# Design review: a minibinder for a Rhizobium DUF3768 protein

The starting design was a 66-residue minibinder with three strands, a proline-rich loop and a C-terminal helix, modelled against a DUF3768 domain-containing protein from Rhizobium. Every structure and binding verdict here was computed, and none was measured.

Target sequence: MRSLAMTSANHQEEAVDKAATIRTLNDTFRRNPTAGRVVITPAVSALPHDQRLALLMAVVGFDNFNAGDDPYNEHDFGAIEQDGVSYFWKIDYYDHDYDMASPDPANPHVTRRVLTIMRADEY

Starting binder: EEIYVYITPDGRLVDVSPEELPDGAIIVEVAASPFPPHPPLPADPSDPESAREAYRARKAARRAAR

Predicted structure:
């Protein structure tokens, strides 16, 4: 009996593990983003205080992912409807200096994460 | 152009003073997204479906370039 097809299963497990690794890093960061940067646009900053905090908390607790908006299941984008207004949030992956895209979003040692929250019409 | 927030143990998000930051305070910057380049804005920026479709296209193109 061939073992668990170490070579073939390792490629499939590595692809699944990479997507799952990115998703876990993104969820961890979004839920308490102390290890990276959080950015809001001026329009979001200008919301009445309670609406701004509610929007931030809706992003932190976001769990309404679907394959249309998140086809790779990486949890790096979401849409929120609040008080009749549509907002987006996204996580971008930068290199150490915030100059270029991260060379490997699955590796936190080479990746700086930025969570951005904006109105949908600002994207 | 920064605000400071904290997630309390009971799960609420509150403003905190920069002079009294608890451990784990979150610094929130006010600025446009720093990640360039982005695809062009959608043809109708007031339509959230158009913006969502543009983001999906950018994400698919980024994945294909890996």
């Amino acid at each position: 009996m061939r073992s668990l097809a170490m070579t073939s299963a390792n490629h499939q497990e590595e692809a699944v593990d990479k997507a799952a690794t990115i998703r876990t890093l993104n969820d961890t960061f979004r839920r308490n983003p102390t290890a990276g940067r959080v950015v809001i646009t001026p329009a979001v900053s200008a919301l009445p205080h309670d609406q701004r905090l509610a929007l931030l908390m809706a992003v932190v607790g976001f769990d309404n992912f679907n394959a249309g908006d998140d086809p790779y299941n990486e949890h790096d984008f979401g849409a929120i409807e609040q008080d009749g207004v549509s907002y987006f949030w996204k996580i971008d992956y930068y290199d150490h200096d915030y100059d270029m895209a991260s060379p490997d979003p699955a590796n936190p040692h080479v990746t700086r994460r930025v969570l951005t929250i904006m109105r949908a019409d600002e994207y | 152009e920064e605000i400071y927030v904290y997630i309390t143990p009971d799960g609420r998000l509150v403003d905190v003073s920069p002079e009294e930051l608890p451990d784990g305070a979150i610094i929130v910057e006010v600025a446009a997204s720093p990640f360039p380049p982005h695809p062009p804005l959608p043809a109708d920026p007031s339509d959230p479906e158009s913006a969502r479709e543009a983001y999906r296209a950018r994400k698919a193109a980024r994945r294909a370039a890996r």

The binder's third strand paired with target V38 and I40 through backbone hydrogen bonds from E29 and A31, while I7 and L13 lay against a nonpolar stretch of target helix. Its loop reached target Y94 and Y123. Its helix rested on target F77 and F88 and formed salt bridges with target D69, D70, E74 and D76.

Each variant was compared with the template, meaning the best design up to that point. Residues belong to the binder unless marked as the target's.

## 1. I26H

I26, on the third strand, packed against target P33. Changing it to histidine was predicted to be strongly deleterious, and the change was dropped. No reliable pose emerged, but a polar ring plausibly suits the nonpolar face of proline less well than isoleucine does.

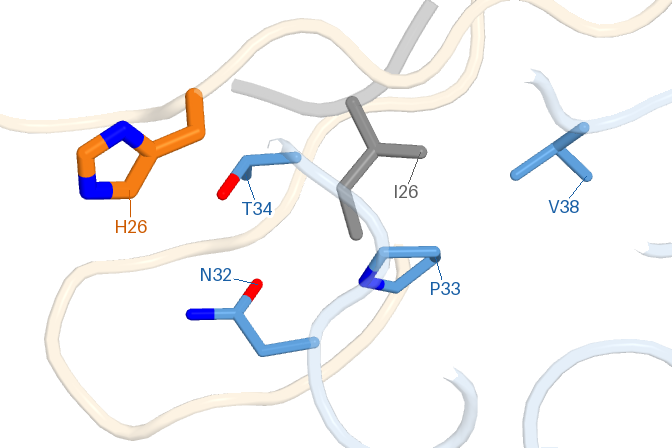
I26H is overlaid on the template's pose near target N32, P33, T34 and V38, with the old side chain gray, the new one orange and target residues blue. The close-ups each come from a single predicted structure, whose polar contacts are dashed; some don't hold up in repeat predictions, and the text doesn't count them.

## 2. I3F, R52L and Y55W

I3, on the first strand, touched target R52. On the helix, the binder's own R52 formed a salt bridge with target D69 and lay against target F88, while Y55 hydrogen-bonded to target D76 and contacted target F77 and Y123.

The variant scored below the template and was set aside. Its placement was uncertain. Leucine cannot form a salt bridge, which may have mattered, but the three changes could not be separated.

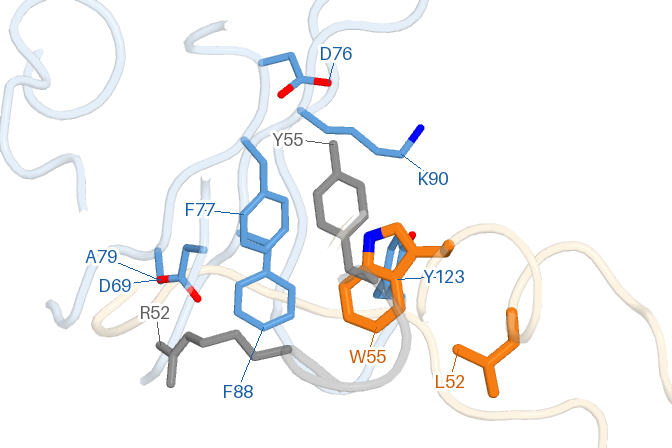
Y55W and R52L are overlaid on the template's pose among target D69, D76, F77, F88, K90 and Y123.

## 3. I3F

Here the only change was at I3, whose one partner was target R52. Phenylalanine was predicted to be neutral, so the template stood. The ring reached target I40 and L56 as well, but the pose shifted, and H38 and L41 lost contacts with target K90 and Y123. Gains and losses may have cancelled.

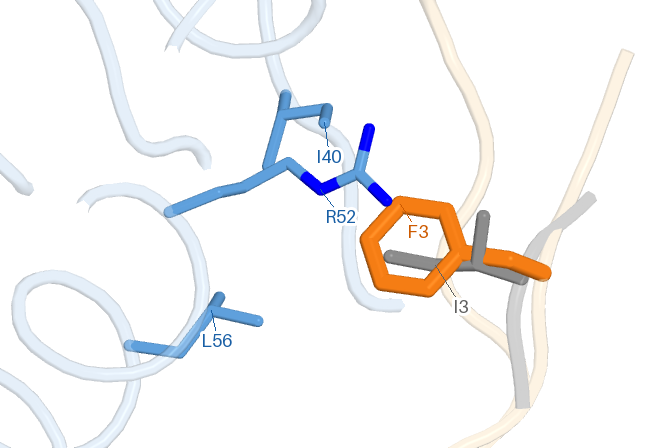
I3F is shown with target I40, R52 and L56.

## 4. D15E, S33R and Y55W

D15, on the second strand, hydrogen-bonded to target H49, and S33 in the loop had no steady partner. Y55 sat among target D76, F77 and Y123.

Together the changes were expected to enhance affinity, and this variant became the template. E15 kept the bond to target H49 and added a salt bridge to target R52, as its longer reach would allow. W55 traded the hydrogen bonds to target D76 for one to the backbone of target D69 and packed against target D76, F77, K90 and Y123. R33 found no regular contact. The added charge pair and the broader ring are both plausible contributors, though neither was isolated.

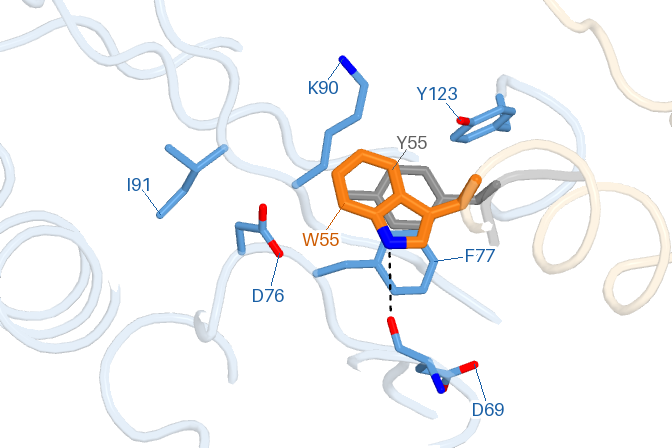
Y55W is shown with target D69, D76, F77, K90, I91 and Y123.

## 5. P48N, K59L and R62A

All three sites lay on the helix. P48 touched target A120, K59 formed salt bridges with target E74 and D76, and R62 did so with target D76 and D92.

This combination was inferior by the score and was not kept. The pose moved, bringing L59 against target F88 and A62 against target F77 and F88, while N48 had no steady partner. Removing two positive charges together may have loosened the helix from the acidic patch.

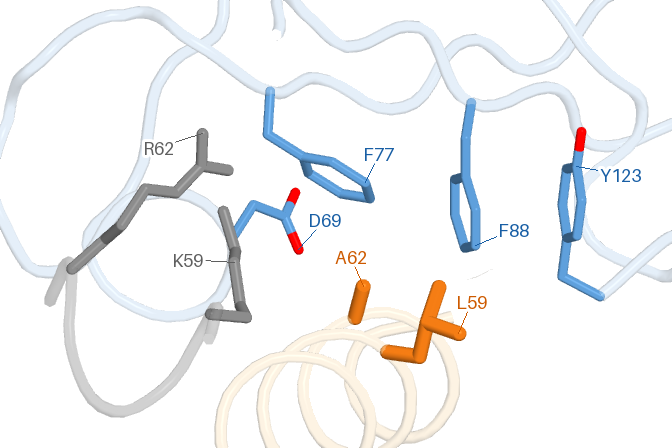
R62A and K59L are shown near target D69, F77, F88 and Y123, with the old binder overlaid on the new pose.

## 6. R56K

R56, on the helix, hydrogen-bonded to the backbone of target G68. Lysine was predicted to be harmful, and arginine stayed. K56 made the same bond, but neighbouring W55 lost its bond to the backbone of target D69. Charge alone seemed insufficient, and arginine's longer, flatter tip may have seated this turn of helix better.

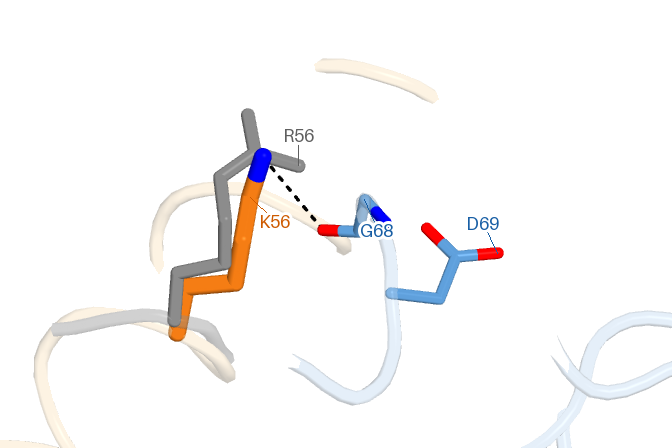
R56K is shown beside target G68 and D69.

## 7. I26P and A31W

Both changes fell on the third strand, where I26 contacted target P33 and A31 paired with the backbone of target I40. The variant scored far below the template and was discarded. No dependable pose was obtained. Proline lacks a backbone NH and tends to disrupt strands, and tryptophan is far bulkier than alanine, so either could have disturbed the pairing.

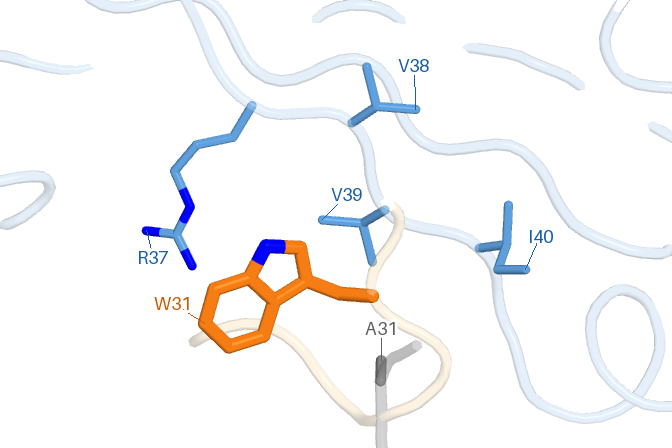
A31W is overlaid on the template's pose beside target R37, V38, V39 and I40.

## 8. R62N

R62, late in the helix, formed salt bridges with target D76 and D92 and leaned on target Y93. Asparagine was predicted to be beneficial and was carried into the template.

N62 made no steady contact, and W55 lost its packing against target Y123, so the contacts did not explain the gain. One possibility is that R62 had competed with K59 for target D76.

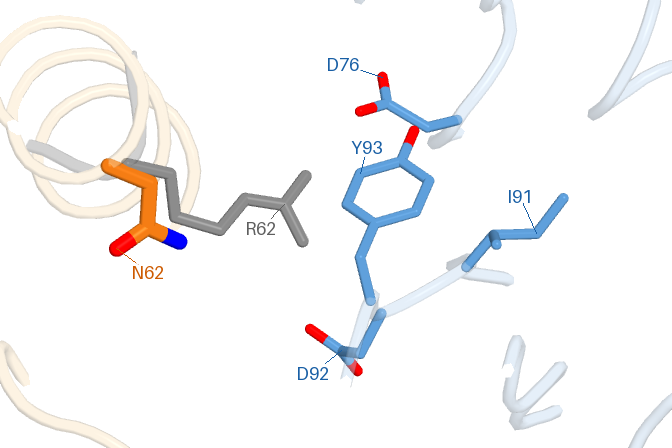
R62N is shown near target D76, I91, D92 and Y93.

## 9. L21A

L21 lay in the loop between the second and third strands, without a steady target contact. Alanine there was expected to reduce affinity, so leucine was retained. A21 had no partner either, but I7 lost contact with target V60. Leucine may have supported the binder's own fold and thereby positioned its strands.

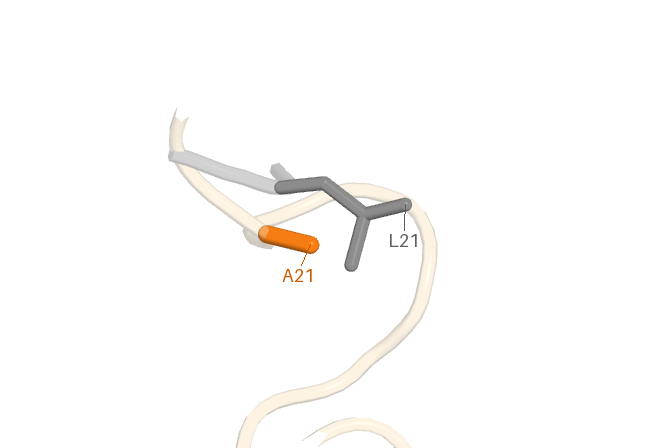
L21A is shown with no target residue close enough to be drawn.

## 10. P48V and R63H

P48, at the start of the helix, touched target A120. R63, near the other end, lay on target Y72 and formed a salt bridge with target E74.

The pair was predicted to be deleterious and was dropped. V48 touched more of the target, adding its S86 and F88, but H63 offered target E74 only a hydrogen bond, and F35 lost hold of target Y94. The cost could have come from the weaker charge pairing or from losing a proline well suited to starting a helix.

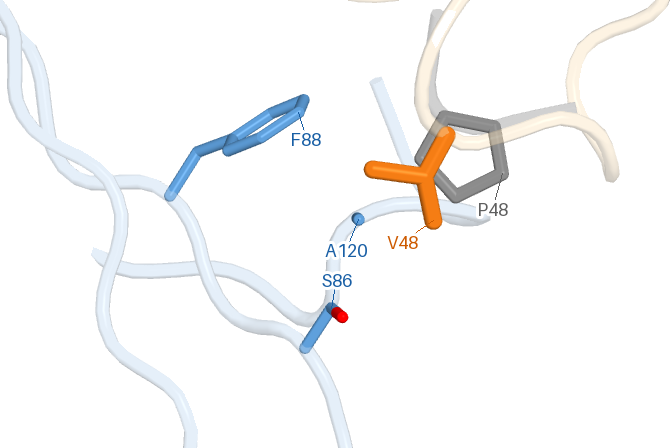
P48V is shown with target S86, F88 and A120.

## 11. L13N and A60E

L13, on the second strand, packed against target L53, L56 and M57, whereas A60 on the helix only grazed target Y72. The variant was far inferior by the score, and the template was unchanged.

E60 gained a hydrogen bond to target Y72, but N13 merely brushed the nonpolar patch, and I7 lost target V60. Placing a polar amide on that hydrophobic surface was the likelier cause, although it was not tested alone.

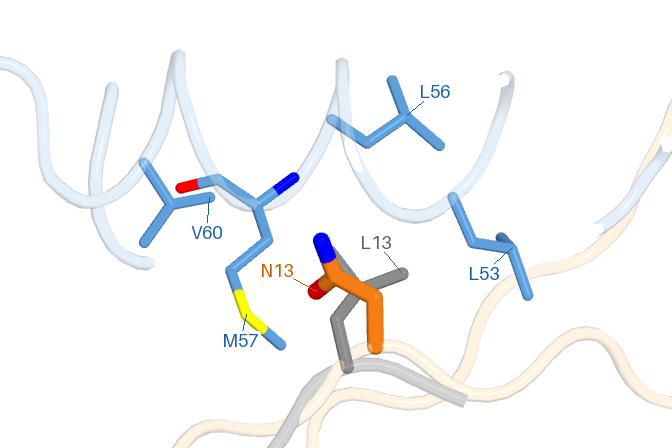
L13N is shown with target L53, L56, M57 and V60.

## 12. P34A and P36G

These loop prolines made only glancing contacts, P34 with target K90 and P36 with target Y94. Replacing both was predicted to be harmless but no improvement, and the variant was not adopted.

A34 remained in light contact. G36 formed a backbone hydrogen bond to target Y94, while F35 gave up its own and bonded to target K90. The loop appeared to exchange one set of contacts for a comparable one.

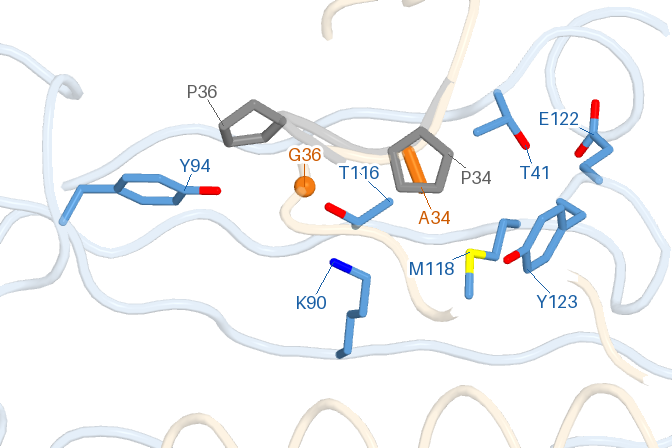
P34A and P36G are shown near target T41, K90, Y94, T116, M118, E122 and Y123.

## 13. I3F and P36G

I3 still rested on target R52, and P36 still skimmed target Y94. This pairing scored above the template and replaced it.

F3 spread across target I40, R52 and L56, G36 took over the backbone bond to target Y94 from F35, and R33 now bonded to the backbone of target Y123. The ring probably covered more nonpolar surface, while glycine may have let the loop settle with P34 still bracing it. Both changes had appeared in neutral variants and neither was tried alone on this template, so the credit belonged to the pair.

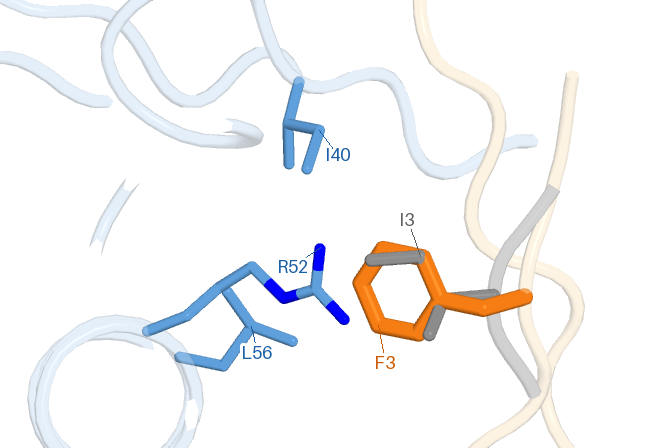
I3F is shown against target I40, R52 and L56.

## 14. P40I, R52L and R63H

P40, in the loop, barely reached target Y123. R52 packed on target F77 and F88 and paired with target D69, while R63 paired with target E74 beside target Y72.

These changes were expected to reduce affinity sharply, and none was kept. I40 reached target T116, but L52 held only target F77, H63 held only target Y72, and R33 lost target Y123. Losing two salt bridges was a plausible cause, consistent with the earlier variants containing R52L or R63H.

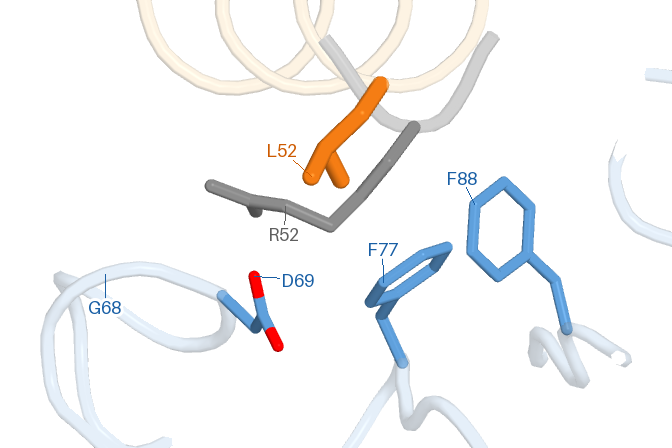
R52L is shown with target G68, D69, F77 and F88.

## 15. V5F, A32P and R63H

V5, on the first strand, lightly touched target L53 and L56, and A32, just past the third strand, brushed target P42. R63 again started from its salt bridge with target E74.

The set was predicted to be strongly harmful and was rejected. F5 and P32 made only faint contacts, H63 reduced the salt bridge to a hydrogen bond, and P34 left target T41 and M118. Both the weaker charge pairing and the rearranged loop may have contributed.

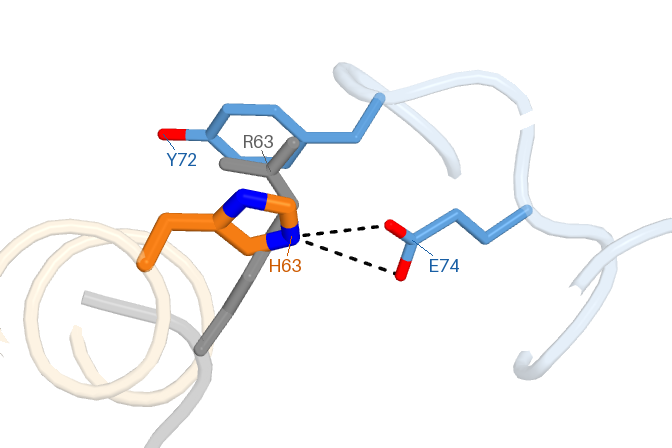
R63H is shown with target Y72 and E74.

## 16. A32P

A32, with its slight contact to target P42, was changed by itself. The variant scored below the template, and alanine remained. P32 touched the target just as lightly, but R33 switched from the backbone of target Y123 to that of target E122, and P34 again lost target T41 and M118. Proline's rigidity probably redirected the loop. The penalty was smaller than in variant 15, suggesting that V5F, R63H or both had added to it there.

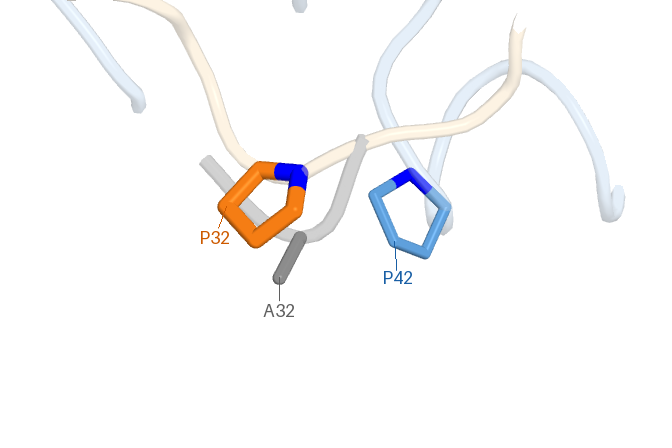
A32P is shown beside target P42.

## The resulting design

Variant 13 was the best overall, carrying I3F, D15E, S33R, P36G, Y55W and R62N. It scored far above the starting design, and its interface was predicted with confidence.

Final binder: EEFYVYITPDGRLVEVSPEELPDGAIIVEVAARPFGPHPPLPADPSDPESAREAWRARKAANRAAR

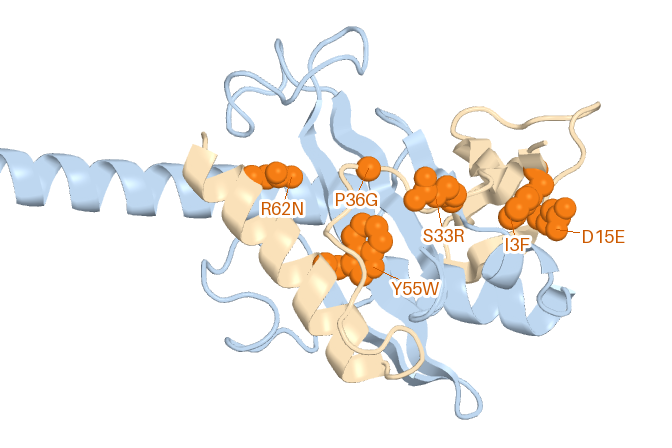
The whole complex is shown with the target pale blue, the binder pale orange and the side chains that differ from the start as orange spheres.

## What this target wants

On the strands, the predictions favored intact backbone pairing from E29 and A31 to target V38 and I40, flanked by nonpolar side chains: F3, I7 and L13 on the target's helical patch, I26 on target P33, and V28 and V30 on target I40. They also favored a design with E15 reaching target H49 and R52. In the loop, the preferred model had P34 and F35 packed against the target and a flexible G36 bonded to target Y94.

On the helix, the predictions favored a broad aromatic at 55 over target F77 and F88, arginine at 56, and positive side chains at 52, 59 and 63 facing target D69, D76 and E74, respectively. Much of that evidence came from combined changes. Positive charge was not preferred everywhere, since asparagine scored above arginine at 62.

The predictions argued against histidine at 26, proline at 32, lysine at 56 and trimming L21 to alanine, each tested alone. Less directly, they discouraged a polar residue at 13, proline or added bulk in the pairing strand, and removing the charges at 52, 59 or 63.